The site on this target, a nucleotidyltransferase family protein from Gammaproteobacteria, poses a mixed chemical problem. A helix rich in small residues lies beside an exposed strand edge, with leucines, prolines and glutamates scattered across both. A binder has to cover the nonpolar surface while accommodating the charges and backbone groups, and here that binder is a nanobody.

The target sequence is: MSTKPVIGLLLAAGLSSRYRAVSGRHKLLEAVPDGLPGAGTPLALCAARSLRAGTDAVLAIVRPEDEPLAGLLAASGCEVLGFASPGLGASLAFGVRARPEAGGWLVLPADLPFVRPSTVQAVRAALAVSPCAAPAYRNQRGHPVGFGARHYAALAALDGDRGARDLLETRGWQRIGVDDPGCVADIDVPADLEACLRPR

The starting nanobody is: EVQLVESGGGVVQPGGSLRLSCAASGSISSFSFTAWYRQAPGKQRELVALISRYGYTYSADSVKGRFTISRVNAKDTVYLQMNSLRPEDTALYYCYMSRYGGYRYVDYWGQGTLVTVSS

This is the structural model for those sequences.
């Protein structure tokens, strides 16, 4: 009955340079503003909790020097790995290599705090019949992106210049239509959070 | 091998206060973050409050404004000041510390100290 575990990979090793340039604050430790789902909760915690809802465990990739973020994610139940990441592709490869025994990986950048748990669960379910799946909101591909175990070698070979986008384009992916704008609503600057407060 | 020993638990009436202490058997200056968790009967262990080595703090919504975590490296001790206690705060409270081990963060847990809030 039980298959190999599906691992959530939370990619949280970015530098958040634009957010810091505008605000002087650490993006992923910012609390969700009043009026949005998860108000008062740090952005990274929101992302971690949504990812956990559709996975058997969450492995968070955090820069070694980012001790407050590492602490928060470990305290939320993530296994936390330190990685001085040059880019999202490298973070993904590092996480995949840390869990080579997984039945699959659901990959979520931590700057998408508003992905619904139901979206994560739908991507997890799609891996039962497709080696690669992602949600789509109004024809835009969103997150998390799910990869089955057959993709290990390709994922493990990614580096800082190469993201999963090339893999998705060459190998195809199962589209999962969702009514979840959170799956495409990444937070890069404080204004992105303010934009989420305006529902229309 | 660092051992963590909690103290300060006990029975208190609603509205009362307690201060929990967690003494480490060695220096805590190397721990990236320290925290208090709690586990009520029949429930999962939950994070109550966290403080990083550099002073970042987080508290669960259920205890915000009532509980304060602090860390005193010179005493190798972490504290949880609990004010305005409620019956739903009744739980076994655990001290937790974590540090970077060169690849992953390594966790240390205390044995727990019981807090009972009862009239």
């Amino acid at each position: 009955m039980s298959t190999k575990p599906v691992i959530g990979l939370l990619l949280a090793a970015g530098l958040s340079s634009r957010y810091r340039a505008v605000s002087g604050r650490h993006k992923l430790l910012e609390a969700v503003p009043d009026g949005l789902p998860g108000a008062g909760t740090p952005l990274a915690l929101c992302a971690a909790r949504s990812l956990r809802a559709g996975t058997d465990a969450v492995l968070a990739i955090v820069r070694p020097e980012d001790e407050p973020l590492a602490g928060l994610l470990a305290a939320s139940g993530c296994e936390v790995l330190g990685f001085a990441s040059p880019g999202l592709g490298a973070s993904l490869a590092f996480g995949v290599r840390a869990r080579p025994e997984a039945g699959g990986w659901l990959v979520l950048p931590a700057d998408l705090p508003f992905v619904r748990p139901s979206t994560v669960q739908a991507v997890r379910a799609a891996l039962a019949v497709s080696p690669c799946a992602a949600p789509a909101y109004r024809n835009q591909r969103g997150h998390p992106v799910g990869f089955g175990a057959r993709h290990y070698a390709a994922l493990a070979a990614l580096d800082g210049d190469r993201g999963a986008r090339d893999l998705l384009e060459t190998r195809g992916w199962q589209r999962i239509g969702v009514d979840d704008p959170g799956c495409v609503a990444d937070i890069d600057v404080p204004a992105d959070l303010e934009a989420c407060l305006r529902p229309r | 091998e660092v051992q963590l020993v909690e103290s300060g638990g006990g029975v208190v009436q609603p509205g009362g206060s307690l201060r929990l202490s967690c003494a480490a058997s060695g220096s805590i200056s190397s721990f990236s973050f320290t925290a208090w968790y709690r586990q009520a009967p029949g429930k999962q262990r939950e994070l109550v409050a966290l403080i990083s080595r550099y002073g970042y703090t987080y508290s669960a919504d259920s205890v915000k404004g009532r509980f304060t975590i602090s860390r005193v490296n010179a005493k190798d001790t972490v504290y949880l000041q609990m004010n305005s206690l409620r019956p739903e705060d009744t739980a076994l409270y655990y001290c937790y510390m974590s540090r970077y081990g060169g690849y992953r963060y390594v966790d240390y847990w205390g044995q727990g100290t019981l807090v009972t809030v009862s009239s």

Residues are numbered sequentially along each chain, with no antibody scheme. All structures and outcomes are computed, with each change judged from a predicted interface and nothing measured.

In the starting model, the nanobody's CDR1, CDR2 and nearby framework cover the target helix running from E67 to A75, while CDR3 lies along the strand from E79 to G82. Each step makes substitutions in the working design, the best nanobody so far, and is compared with it.

With Y56->G/Y100->F/R104->V in place, predicted binding is far weaker than for the working design. The variant cannot be placed reliably, so we have only the old contacts to reason from. Y56 in CDR2 rests against the target's L29 and P68. In CDR3, Y100 covers the target's P64 and G82, and R104 forms a salt bridge with E79 while lying against L81. A ring, a hydroxyl and a charge disappear together, and their effects cannot be separated.

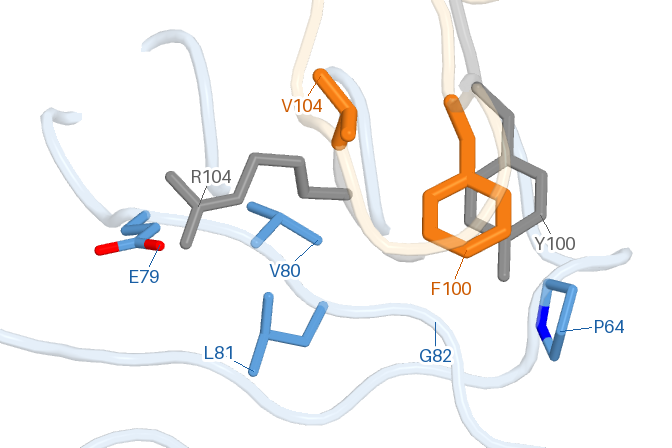
Y100->F and R104->V are laid onto the earlier design's pose near P64 and E79 to G82, with old side chains gray, new ones orange and target residues blue. Only one of the repeated predictions is pictured each time, with dashes for its possible hydrogen bonds; the text follows the consensus of the predictions, so the two can differ.

Against the target, the R104->F variant is predicted to perform far worse than the working design, again with no dependable pose. Arginine suits this stretch of strand because its aliphatic stem can lie on the target's L81 while its charged tip reaches E79. Phenylalanine offers nonpolar surface but no partner for the carboxylate, which probably explains the loss.

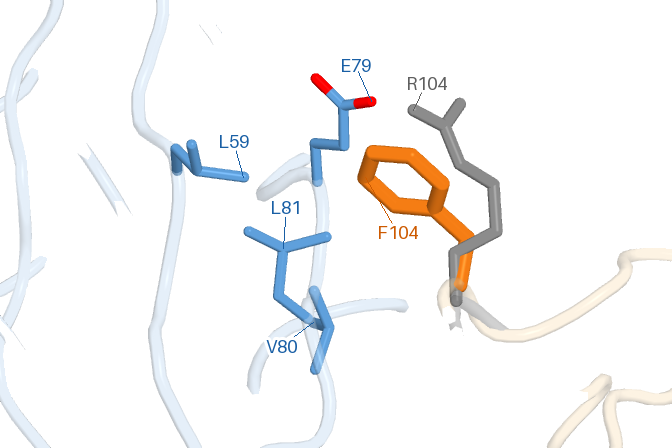
R104->F is shown with target residues L59, E79, V80 and L81.

Swap in R53->E/Y58->M/R104->L and the nanobody ends up a far weaker binder in the prediction, with no settled placement. R53 in CDR2 normally pairs with the target's E67, so glutamate there would set like charges together. Y58, also in CDR2, spreads its ring over the target's P42, L45 and L72, which a flexible methionine may cover less well. Leucine at 104 also forfeits the pairing with E79, so there are several plausible causes.

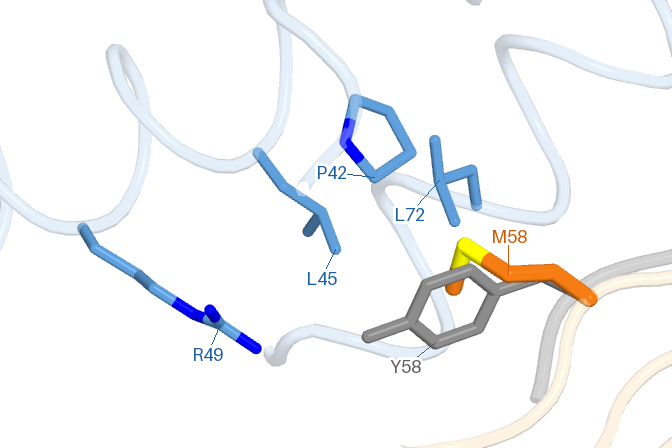
Y58->M is laid onto the earlier design's pose beside target residues P42, L45, R49 and L72.

Relative to the working design, I28->L/S30->R/Y100->L greatly strengthens the predicted association, and all three are carried forward. Positions 28 and 30, in CDR1, make no lasting contact with the target before or after, and L100 meets the target's P64 and G82 just as tyrosine did. Elsewhere, the nanobody's R53 now lies more closely against E67, while its framework K64 loses a hydrogen bond to the backbone of target G40. Leucine may fit the nonpolar proline well, but these contacts do not explain so large a gain, and no one substitution can take the credit.

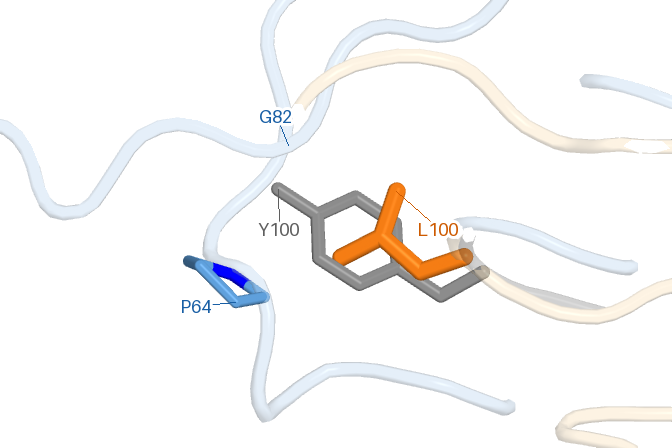
Y100->L is shown beside target residues P64 and G82.

Next comes T34->S/S52->V/Y54->D, which improves predicted binding and joins the working design. In CDR2, S52 touched only the target's P68, whereas valine reaches both P68 and E67, although R53 gives up its extra packing against E67. Position 54 only grazes the target, at E67 before and P68 after, and position 34 in CDR1 stays clear. A small branched hydrocarbon against the proline ring is an attractive explanation, but it is not tested alone.

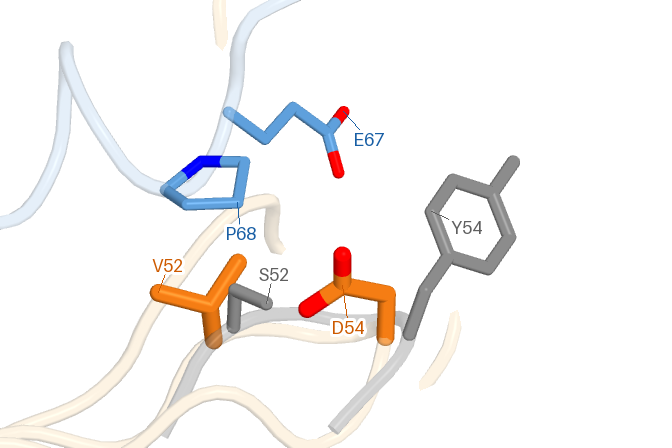
S52->V and Y54->D are shown with target residues E67 and P68.

With F33->I in place, modelled binding is far weaker than for the working design. F33, in CDR1, lies across the target's A70, G71 and A74, whose tiny side chains leave a flat patch on the helix. Isoleucine reaches only G71, and the neighbouring S32 loses a hydrogen bond it had been making to the target's E67. Hydrophobicity alone seems insufficient here, and the breadth of the ring is probably what counts.

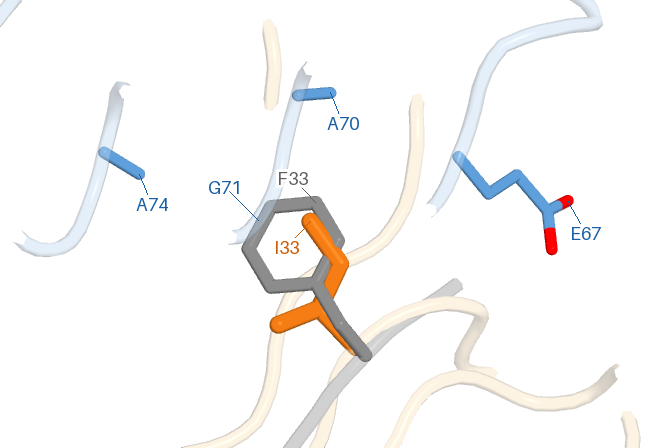
F33->I is shown against target residues E67, A70, G71 and A74.

The R53->S variant is computed to perform far worse against the target than the working design. Serine still hydrogen bonds to the target's E67, but the salt bridge is gone. Since nothing else is substituted, I infer that a short, neutral donor is a poor replacement for arginine's charge and reach.

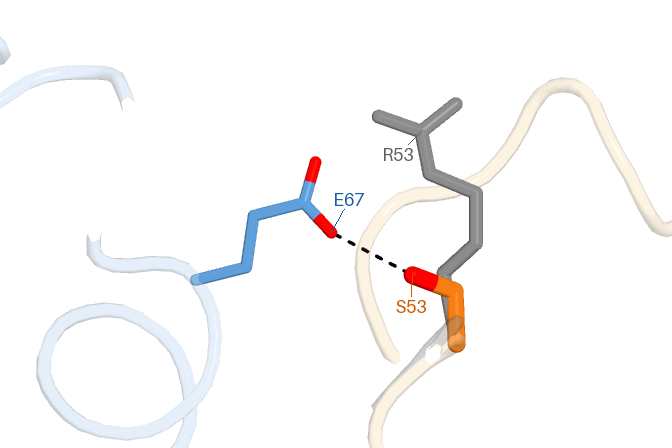
R53->S is shown with target residue E67.

Swap in V52->L and the expected result is a far weaker binder, one that the prediction cannot position with confidence. Valine sits against the target's E67 and P68, right at the helix surface. Leucine is just as nonpolar but longer and branched further out, so crowding is the likely problem. That fits a position where the smaller serine and valine are both accommodated.

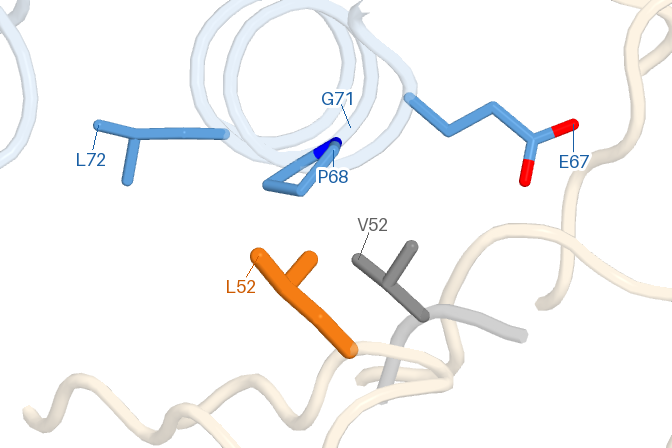
V52->L is shown among target residues E67, P68, G71 and L72.

Relative to the working design, Y103->F leaves the predicted association about the same, and the tyrosine stays. Either ring at this CDR3 position lies against the target's L81 and F94, and the main-chain hydrogen bond to G82 persists. The hydroxyl appears to contribute little.

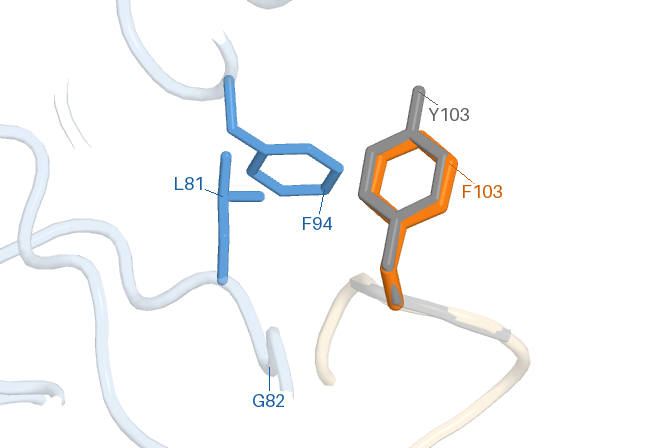
Y103->F is shown with target residues L81, G82 and F94.

Consider D54->E/Y103->M/Y105->I, which severely impairs predicted binding and yields no trustworthy pose. D54 only skims the target's P68, but the two CDR3 tyrosines are well engaged, Y103 with L81 and F94, and Y105 between A70 on the helix and V80 on the strand. Both replacements are hydrophobic, so I suspect the loss of flat aromatic surface, though the longer acid at 54 cannot be excluded.

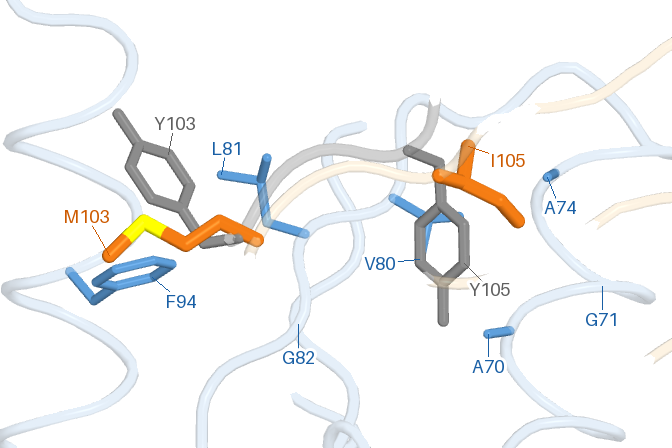
Y103->M and Y105->I are shown with target residues A70, G71, A74, V80, L81, G82 and F94.

With D107->H in place, predicted binding is stronger than for the working design, and the histidine is kept. Neither residue at this CDR3 position makes a persistent contact with the target, so the contacts do not explain the gain. Removing a negative charge might help opposite a site bearing glutamates, or might alter how the loop sits, but both ideas are conjecture.

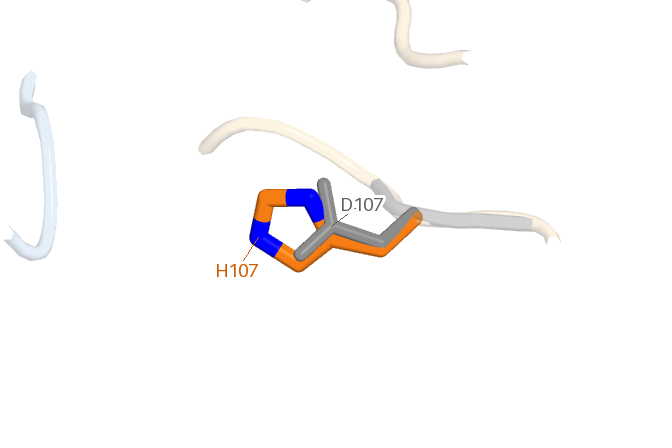
D107->H is shown with no target residue close enough to be drawn.

Against the target, S32->I/Y58->N/Y103->R fares far worse than the working design in the prediction, and its placement is uncertain. Isoleucine cannot make the side-chain hydrogen bond that S32 donates to the target's E67. Asparagine is small and polar where Y58 covered P42, L45 and L72, and arginine brings a charge to the target's nonpolar L81 and F94. Any of these mismatches could be responsible.

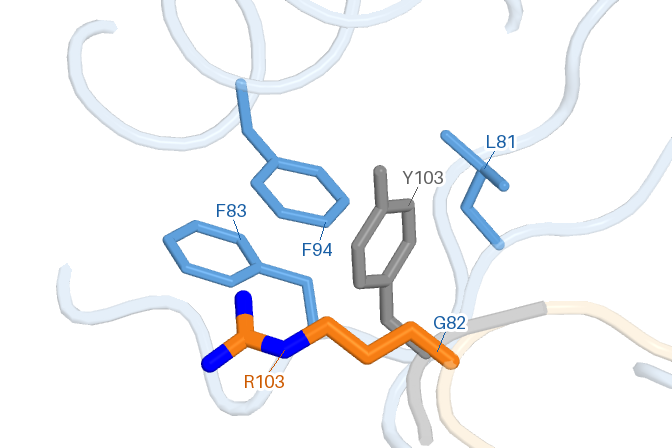
Y103->R is shown near target residues L81, G82, F83 and F94.

Swap in R53->L/L100->Y/R104->H and the nanobody is modelled as a far weaker binder, without a reliable pose. In the working design, R53 pairs with the target's E67, while R104 pairs with E79, lies on L81 and also hydrogen bonds to the backbone of A98. Leucine has no charge, and histidine is shorter and mostly neutral. With both arginines gone, we learn little about restoring tyrosine at 100, where leucine now contacts only the target's P64.

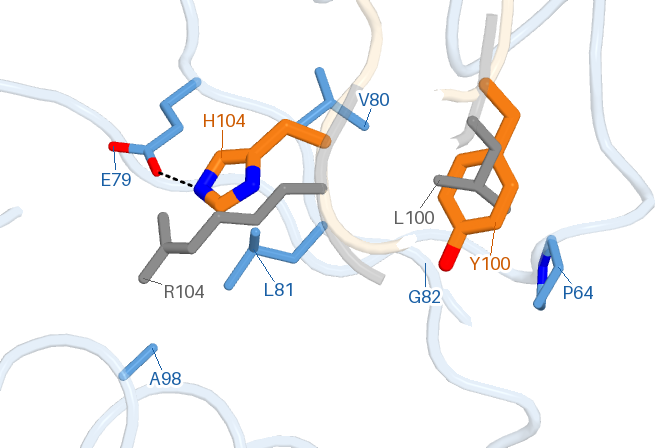
R104->H and L100->Y are shown with target residues P64, E79, V80, L81, G82 and A98.

Relative to the working design, D54->G/Y56->F/Y105->N greatly weakens the computed association. G54 remains peripheral, and F56 keeps the target's P68 but trades L29 for L72. N105 hydrogen bonds to the backbone of target V80, yet no longer fills the space between that residue and A70. The changes spread: the nanobody's S32 loses its hydrogen bond to E67, Y58 leaves L45, and Y103 slips from L81 toward A98. Added packing by R53 against E67 and L100 against A70 does not make up the difference. The missing ring at 105 is a reasonable suspect, though it is not isolated.

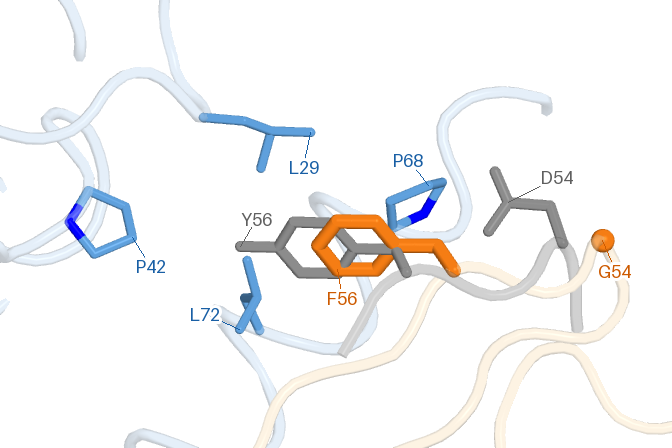
Y56->F and D54->G are shown with target residues L29, P42, P68 and L72.

Now take R53->K/Y58->S/R104->S, which sharply impairs predicted binding. Lysine keeps the positive charge but only brushes the target's E67, S58 has no stable contact, and S104 merely skims E79 to L81. The whole nanobody shifts, with its F33 moving off A70 and A74 onto P68 and L72. In the framework, L47 picks up L72 and Y37 loses its hydrogen bond to the backbone of target A75. The three original side chains probably help fix the register on the helix, but lysine cannot be judged separately in a displaced pose.

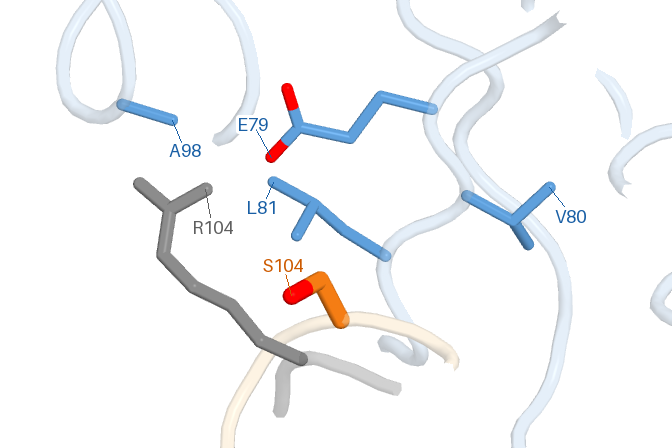
R104->S is shown with target residues E79, V80, L81 and A98.

With F33->Q/Y58->N/Y103->R in place, expected binding is far weaker than for the working design, and no convincing pose emerges. F33 covers the target's A70, G71 and A74, Y58 the patch around L45, and Y103 the side chains of L81 and F94. Each ring gives way to a polar or charged group that would be costly to bury there, a likely collective cause.

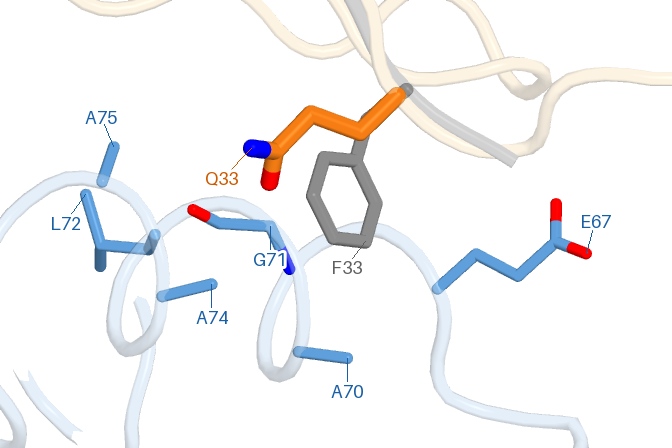
F33->Q is laid onto the earlier design's pose beside target residues E67, A70, G71, L72, A74 and A75.

The best design overall carries I28->L/S30->R/T34->S/S52->V/Y54->D/Y100->L/D107->H. It has a confidently modelled interface and is predicted to bind far better than the starting nanobody.

Its sequence is: EVQLVESGGGVVQPGGSLRLSCAASGSLSRFSFSAWYRQAPGKQRELVALIVRDGYTYSADSVKGRFTISRVNAKDTVYLQMNSLRPEDTALYYCYMSRLGGYRYVHYWGQGTLVTVSS

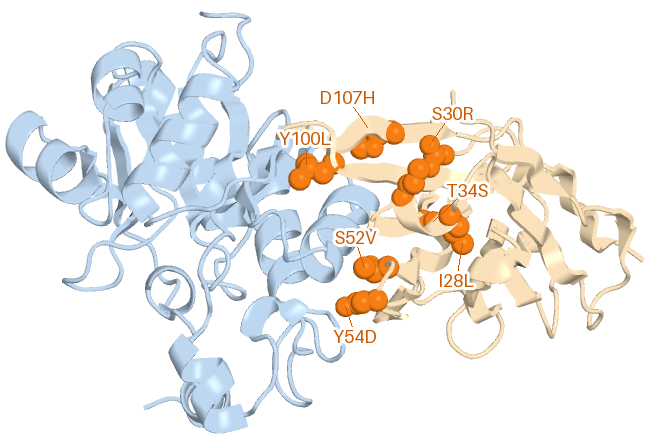
The final complex is shown with the target pale blue, the nanobody pale orange and the side chains that differ from the start as orange spheres.

For this target, the predictions favor a binder that pairs both glutamates with arginines, R53 for the target's E67 and R104 for its E79, and lays a broad ring, F33, on the flat helix patch at A70, G71 and A74. They also favor a compact side chain such as valine at 52, against the target's P68. Single substitutions support these choices, and at 103 they show that tyrosine and phenylalanine serve equally against the target's L81 and F94.

On the weaker evidence of combined substitutions, the predictions favor keeping the nanobody's tyrosines at 56, 58 and 105 over nonpolar surface, S32 as a donor to the target's E67, and leucine at 100 beside P64. The framework's Y37, L47 and the adjacent L50 of CDR2 complete the cover of the helix but are never varied. Histidine is preferred to aspartate at 107, for reasons the contacts leave open. The changes to avoid are removing either interface arginine, lengthening the side chain at 52, and exchanging the contacting rings for aliphatic or polar groups.